User: What is the target, and where does the antibody sit on it?

Reply: The target is a DNA-binding protein from Bacillus, possibly a single domain of it. The site spans several helices and the strands and loops beside them, mixing hydrophobic and charged side chains.

User: Here are the sequences, with the antibody Fv numbered sequentially along its heavy chain (HC) and light chain (LC).

Target: MRMNITPELKKWLAQELMITKDVAALLGVSNARVKALVKEGRLIPIKSEEKCTIFLRSEVVILKEELRINRSKFMKKDPKDK

Starting Fv: VH: QVQLQESGPGLVKPSETLSLTCTVSGFSISKYFMHWVRQAPGKGLEWLGVILPAVLAIYNTPFTSRLTISVDTSKNQFSLKLSSVTAADTAVYYCARSVIRAFDHWGQGTLVTVSS VL: EIVLTQSPDFQSVTPKEKVTITCRASQSVNKSLHWYQQKPDQSPKLLIKHATTLVSGIPSRFSGSGSGTDFTLTINSLEAEDAATYYCQQNINLLATFGQGTKLEIK

How should I read the outcomes?

Reply: Every structure and outcome here comes from prediction, and none is measured. Each candidate is compared with the template, the best design so far. Antibody residues carry HC or LC, and unprefixed residues belong to the target.

User: What does H to K at LC position 50, in CDR-L2, do?

Reply: It is expected to reduce affinity. LC H50 rests against G41 and hydrogen bonds to its backbone, whereas the lysine candidate has no reliable pose. A flexible amine may be a poor substitute for a compact polar ring.

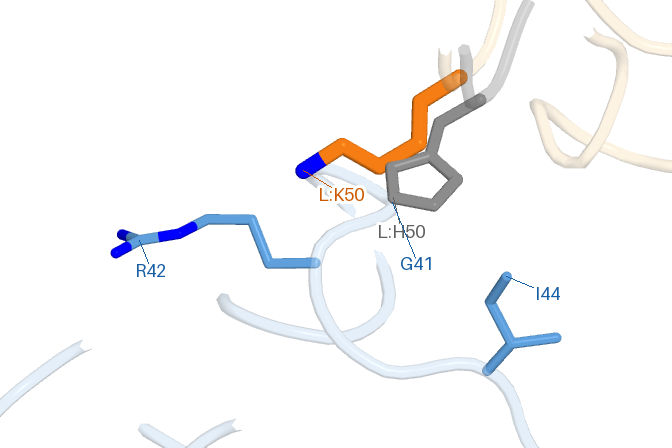
H to K at LC position 50 near G41, R42 and I44, with the old side chain gray, the new one orange and target residues blue. Dashes in these pictures mark polar contacts in a single prediction; only those that persist from model to model count as bonds in the text.

User: And A to G at HC position 54, in CDR-H2?

Reply: This is predicted to be harmful. HC A54 lies against W12, and with glycine the complex is no longer modelled confidently. Losing the methyl group probably removes that contact and loosens the loop.

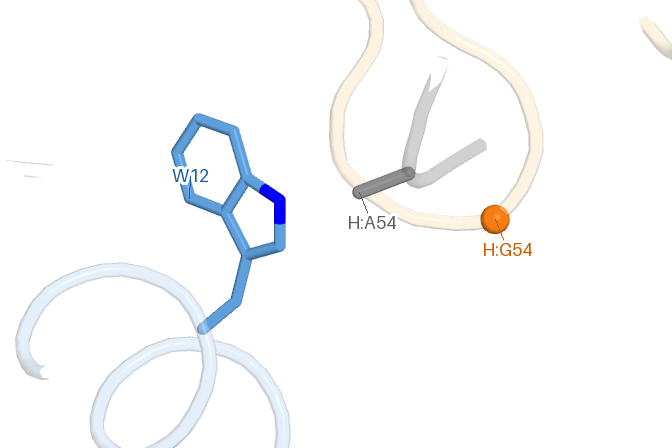
A to G at HC position 54 beside W12, with the candidate laid onto the template's pose.

User: What about A to Y at HC position 57, in CDR-H2, with H to F at LC position 50?

Reply: The pair is expected to hurt, and no dependable pose emerges. HC A57 has no steady target contact to lose. Phenylalanine cannot make the hydrogen bond from LC H50 to G41, though the added tyrosine could also be responsible.

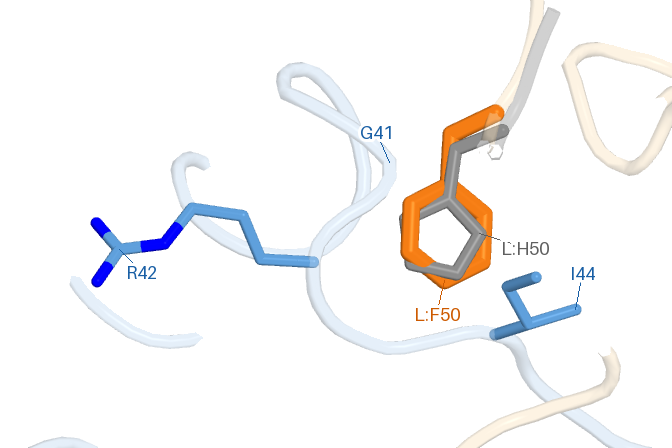
H to F at LC position 50, near G41, R42 and I44.

User: How does S to N at LC position 32, in CDR-L1, fare?

Reply: It is predicted to be harmless but no real gain, so the template stays. Asparagine leans on I44 as serine does, and its amide presumably has little to offer a hydrocarbon side chain.

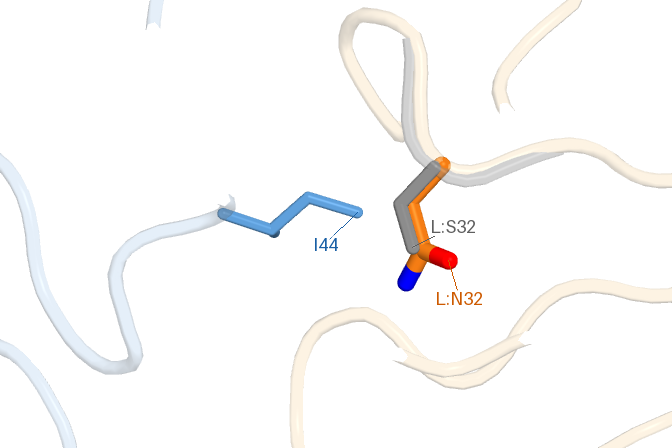
S to N at LC position 32, beside I44.

User: Suppose A to D at HC position 54 comes with S to L at LC position 32?

Reply: Predicted affinity falls. The original residues touch W12 and I44 respectively, while this candidate cannot be placed with confidence. A charge beside tryptophan may be costly, or leucine may crowd I44, but the effects cannot be separated.

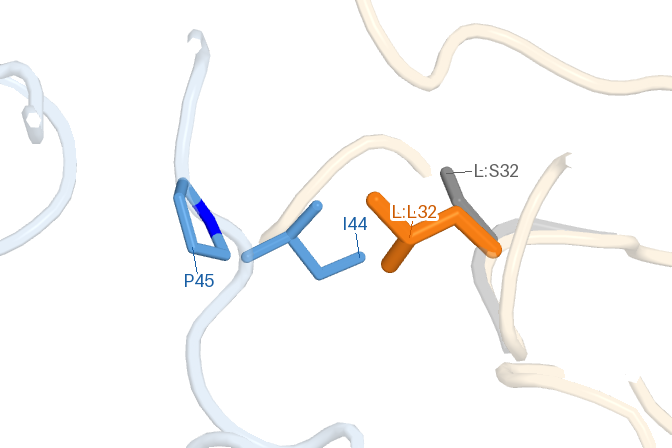
S to L at LC position 32 near I44 and P45, with the candidate laid onto the template's pose.

User: What happens with F to H at HC position 33, in CDR-H1?

Reply: This is expected to enhance affinity, and the candidate becomes the template. HC F33 sits against L56, S58 and E59. Histidine gives up L56, keeps E59 and hydrogen bonds to S58, suggesting that a polar ring better suits this polar spot. Elsewhere, LC K31 now meets G41.

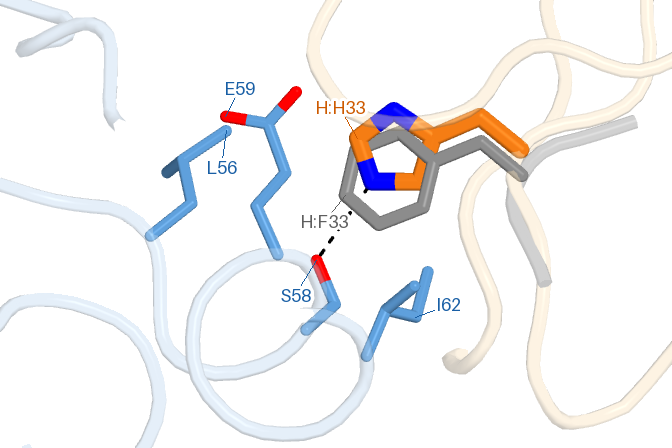
F to H at HC position 33, with L56, S58, E59 and I62.

User: And P to Q at HC position 53, in CDR-H2?

Reply: It is predicted to be helpful and is carried forward. Glutamine keeps proline's contact with S58, and HC V55 comes to rest on W12. Removing proline's backbone constraint may let the loop settle against the tryptophan.

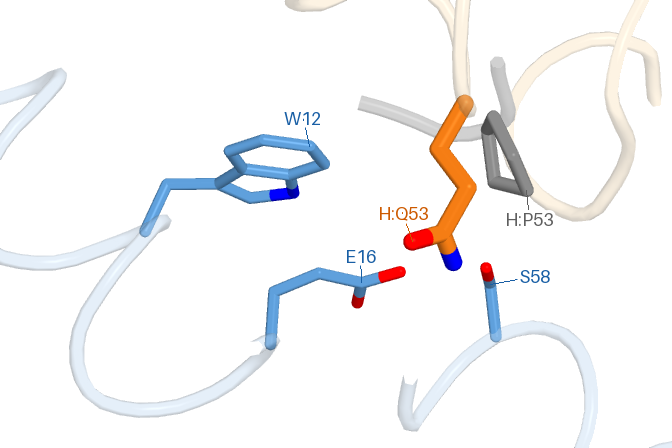
P to Q at HC position 53, with W12, E16 and S58.

User: What about R to K at HC position 101, in CDR-H3?

Reply: That is expected to reduce affinity sharply. HC R101 lies against I44 and E59, hydrogen bonding to the I44 backbone and forming a salt bridge with E59. Lysine keeps the charge yet yields no reliable pose, so arginine's broad, hydrogen-bonding guanidinium group probably matters.

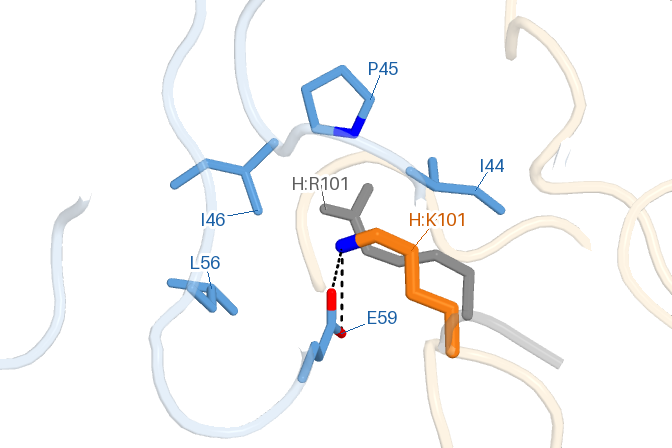
R to K at HC position 101, with I44, P45, I46, L56 and E59.

User: How about Y to R at HC position 32, in CDR-H1?

Reply: This substitution is expected to help and joins the template. Both side chains touch I62, and the differences lie elsewhere: HC Q53 gains a hydrogen bond to E16, HC V99 reaches I62, and HC I100 leaves I44. The benefit may come from these shifts, since the arginine shows no salt bridge.

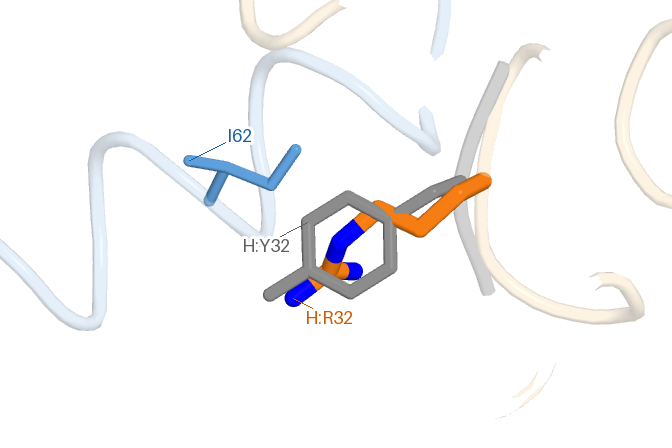
Y to R at HC position 32, beside I62.

User: What does K to N at LC position 31, in CDR-L1, do?

Reply: It is predicted to be harmful. Asparagine touches G41 just as lysine does, and HC I100 regains I44, so the contacts do not explain the decline.

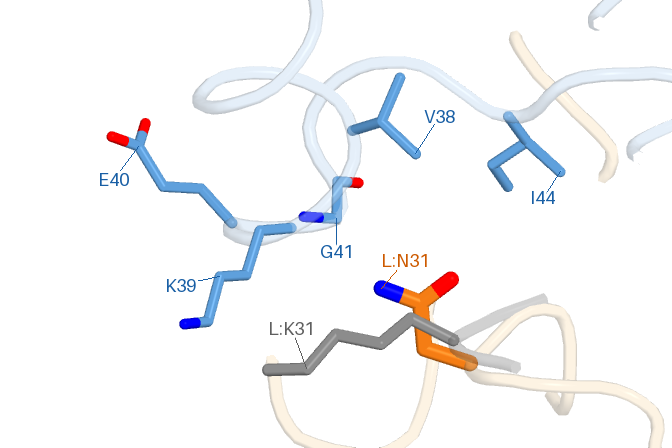
K to N at LC position 31, with V38, K39, E40, G41 and I44.

User: And R to W at HC position 32, with I to W at LC position 92, in CDR-L3?

Reply: Together they are expected to hurt. HC W32 keeps the I62 contact, and LC W92 presses on I44 and P45, which LC I92 only grazes. HC I100 regains I44, but HC Q53 loses its hydrogen bond to E16. That loss may outweigh the added packing, though neither substitution can be singled out.

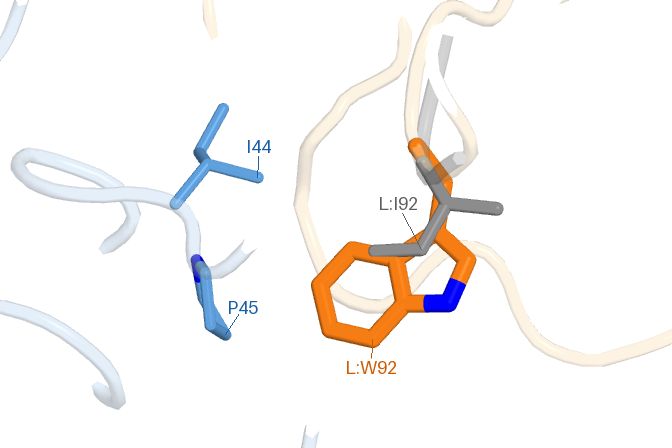
I to W at LC position 92, beside I44 and P45.

User: What about K to L at LC framework position 49, with H to Y at LC position 50?

Reply: A large drop in affinity is predicted, with no trustworthy pose. LC K49 only brushes E66, while LC H50 bonds to the G41 backbone and lies against G41 and I44. Tyrosine may be too long to reproduce that fit, although removing the lysine could contribute.

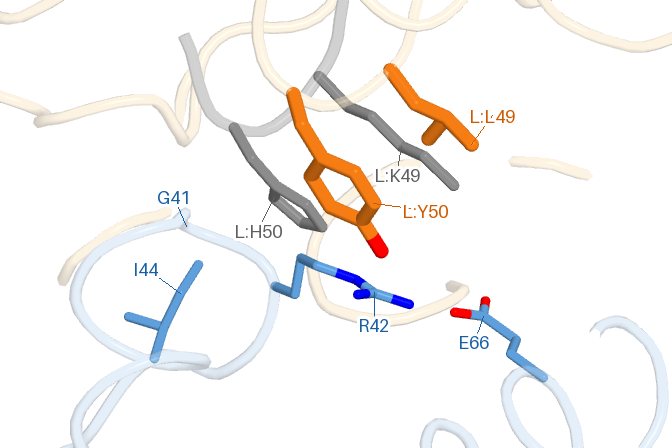
K to L at LC position 49 and H to Y at LC position 50, with G41, R42, I44 and E66.

User: How do N to I at LC position 30 and S to G at LC position 32, both in CDR-L1, fare?

Reply: They are expected to enhance affinity, and both enter the template. LC N30 has no stable contact, whereas LC I30 rests on P45. LC G32 merely skims I44, where serine sits against it. The new hydrophobic contact, extra room from glycine, or both could account for the gain.

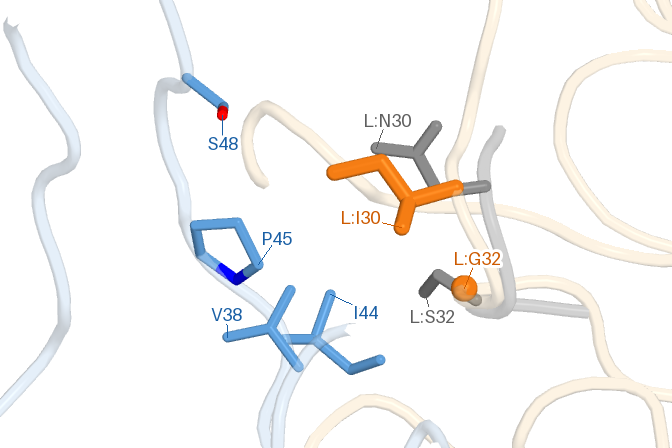
N to I at LC position 30 and S to G at LC position 32, with V38, I44, P45 and S48.

User: And R to I at HC position 101?

Reply: It is predicted to be very harmful. In this template, HC R101 also hydrogen bonds to the P45 backbone, touches I46 and makes a backbone hydrogen bond with E59. The isoleucine candidate has no convincing pose, probably because its side chain offers neither charge nor hydrogen bonds.

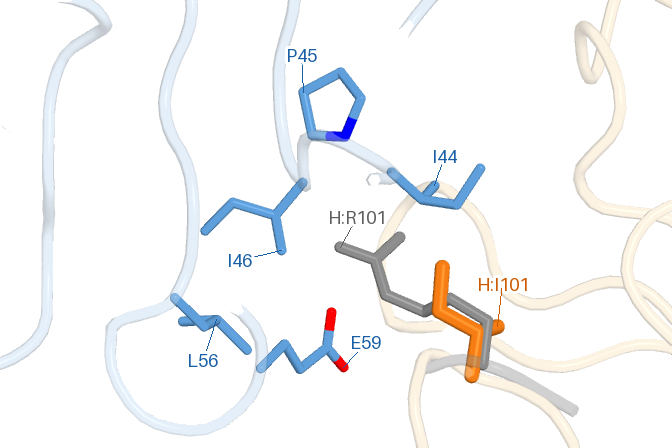
R to I at HC position 101, with I44, P45, I46, L56 and E59.

User: What does R to K at HC position 101 do on this template?

Reply: It is again expected to hurt, though less severely. Lysine retains the E59 salt bridge and contact with I44, and LC I92 now meets I44 too. However, the hydrogen bonds to the I44 and P45 backbone disappear, as do the I46 contact and the backbone bond with E59. Charge alone appears insufficient.

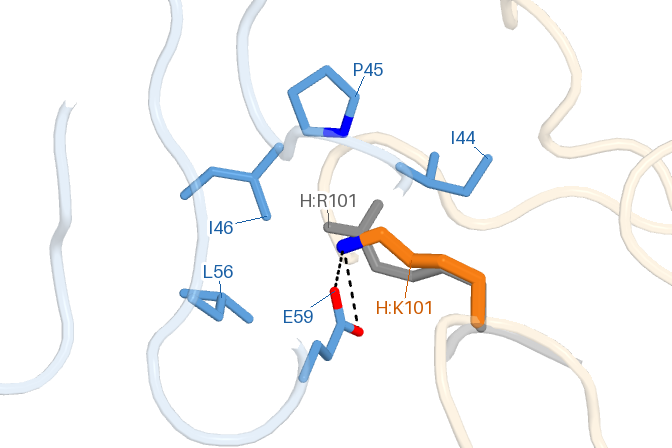
R to K at HC position 101, among I44, P45, I46, L56 and E59.

User: Which design comes out best overall?

Reply: It is the one carrying HC R32, HC H33, HC Q53, LC I30 and LC G32. It is predicted to bind far better than the starting Fv, with moderate confidence in the modelled interface.

Its sequence is: VH: QVQLQESGPGLVKPSETLSLTCTVSGFSISKRHMHWVRQAPGKGLEWLGVILQAVLAIYNTPFTSRLTISVDTSKNQFSLKLSSVTAADTAVYYCARSVIRAFDHWGQGTLVTVSS VL: EIVLTQSPDFQSVTPKEKVTITCRASQSVIKGLHWYQQKPDQSPKLLIKHATTLVSGIPSRFSGSGSGTDFTLTINSLEAEDAATYYCQQNINLLATFGQGTKLEIK

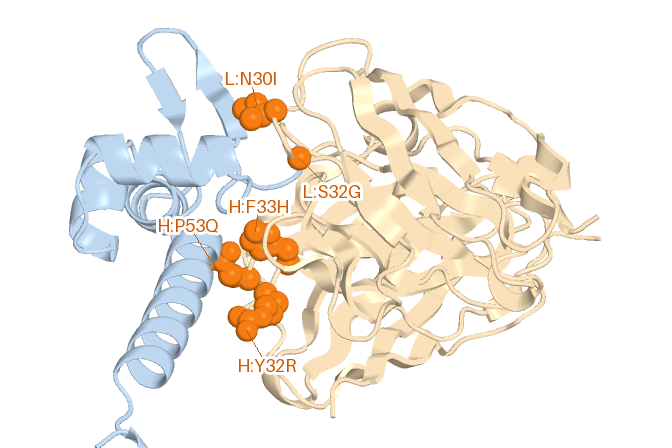
The whole final complex, with the target pale blue, the antibody pale orange and side chains that differ from the start as orange spheres.

User: So what does this target want from a binder?

Reply: The predictions favor arginine at HC position 101, linking E59 to the backbone of I44 and P45. Around it they favor hydrogen-bonding side chains: HC H33 for S58, HC Q53 for E16 and S58, and LC H50 for the G41 backbone.

Aliphatic residues cover the hydrophobic patches in the model. HC L52, HC V55 and HC L56 meet W12, HC V99 and HC I100 meet I62, and LC L94 meets I46 and L56. LC I30, favored in combination with LC G32, covers P45. The predictions also prefer HC R32 and LC K31, for less evident reasons.

They argue against replacing HC R101, even with lysine, swapping out LC H50, or trimming HC A54 to glycine. Added bulk also calls for caution, as extra packing can come with a lost hydrogen bond and lower predicted affinity.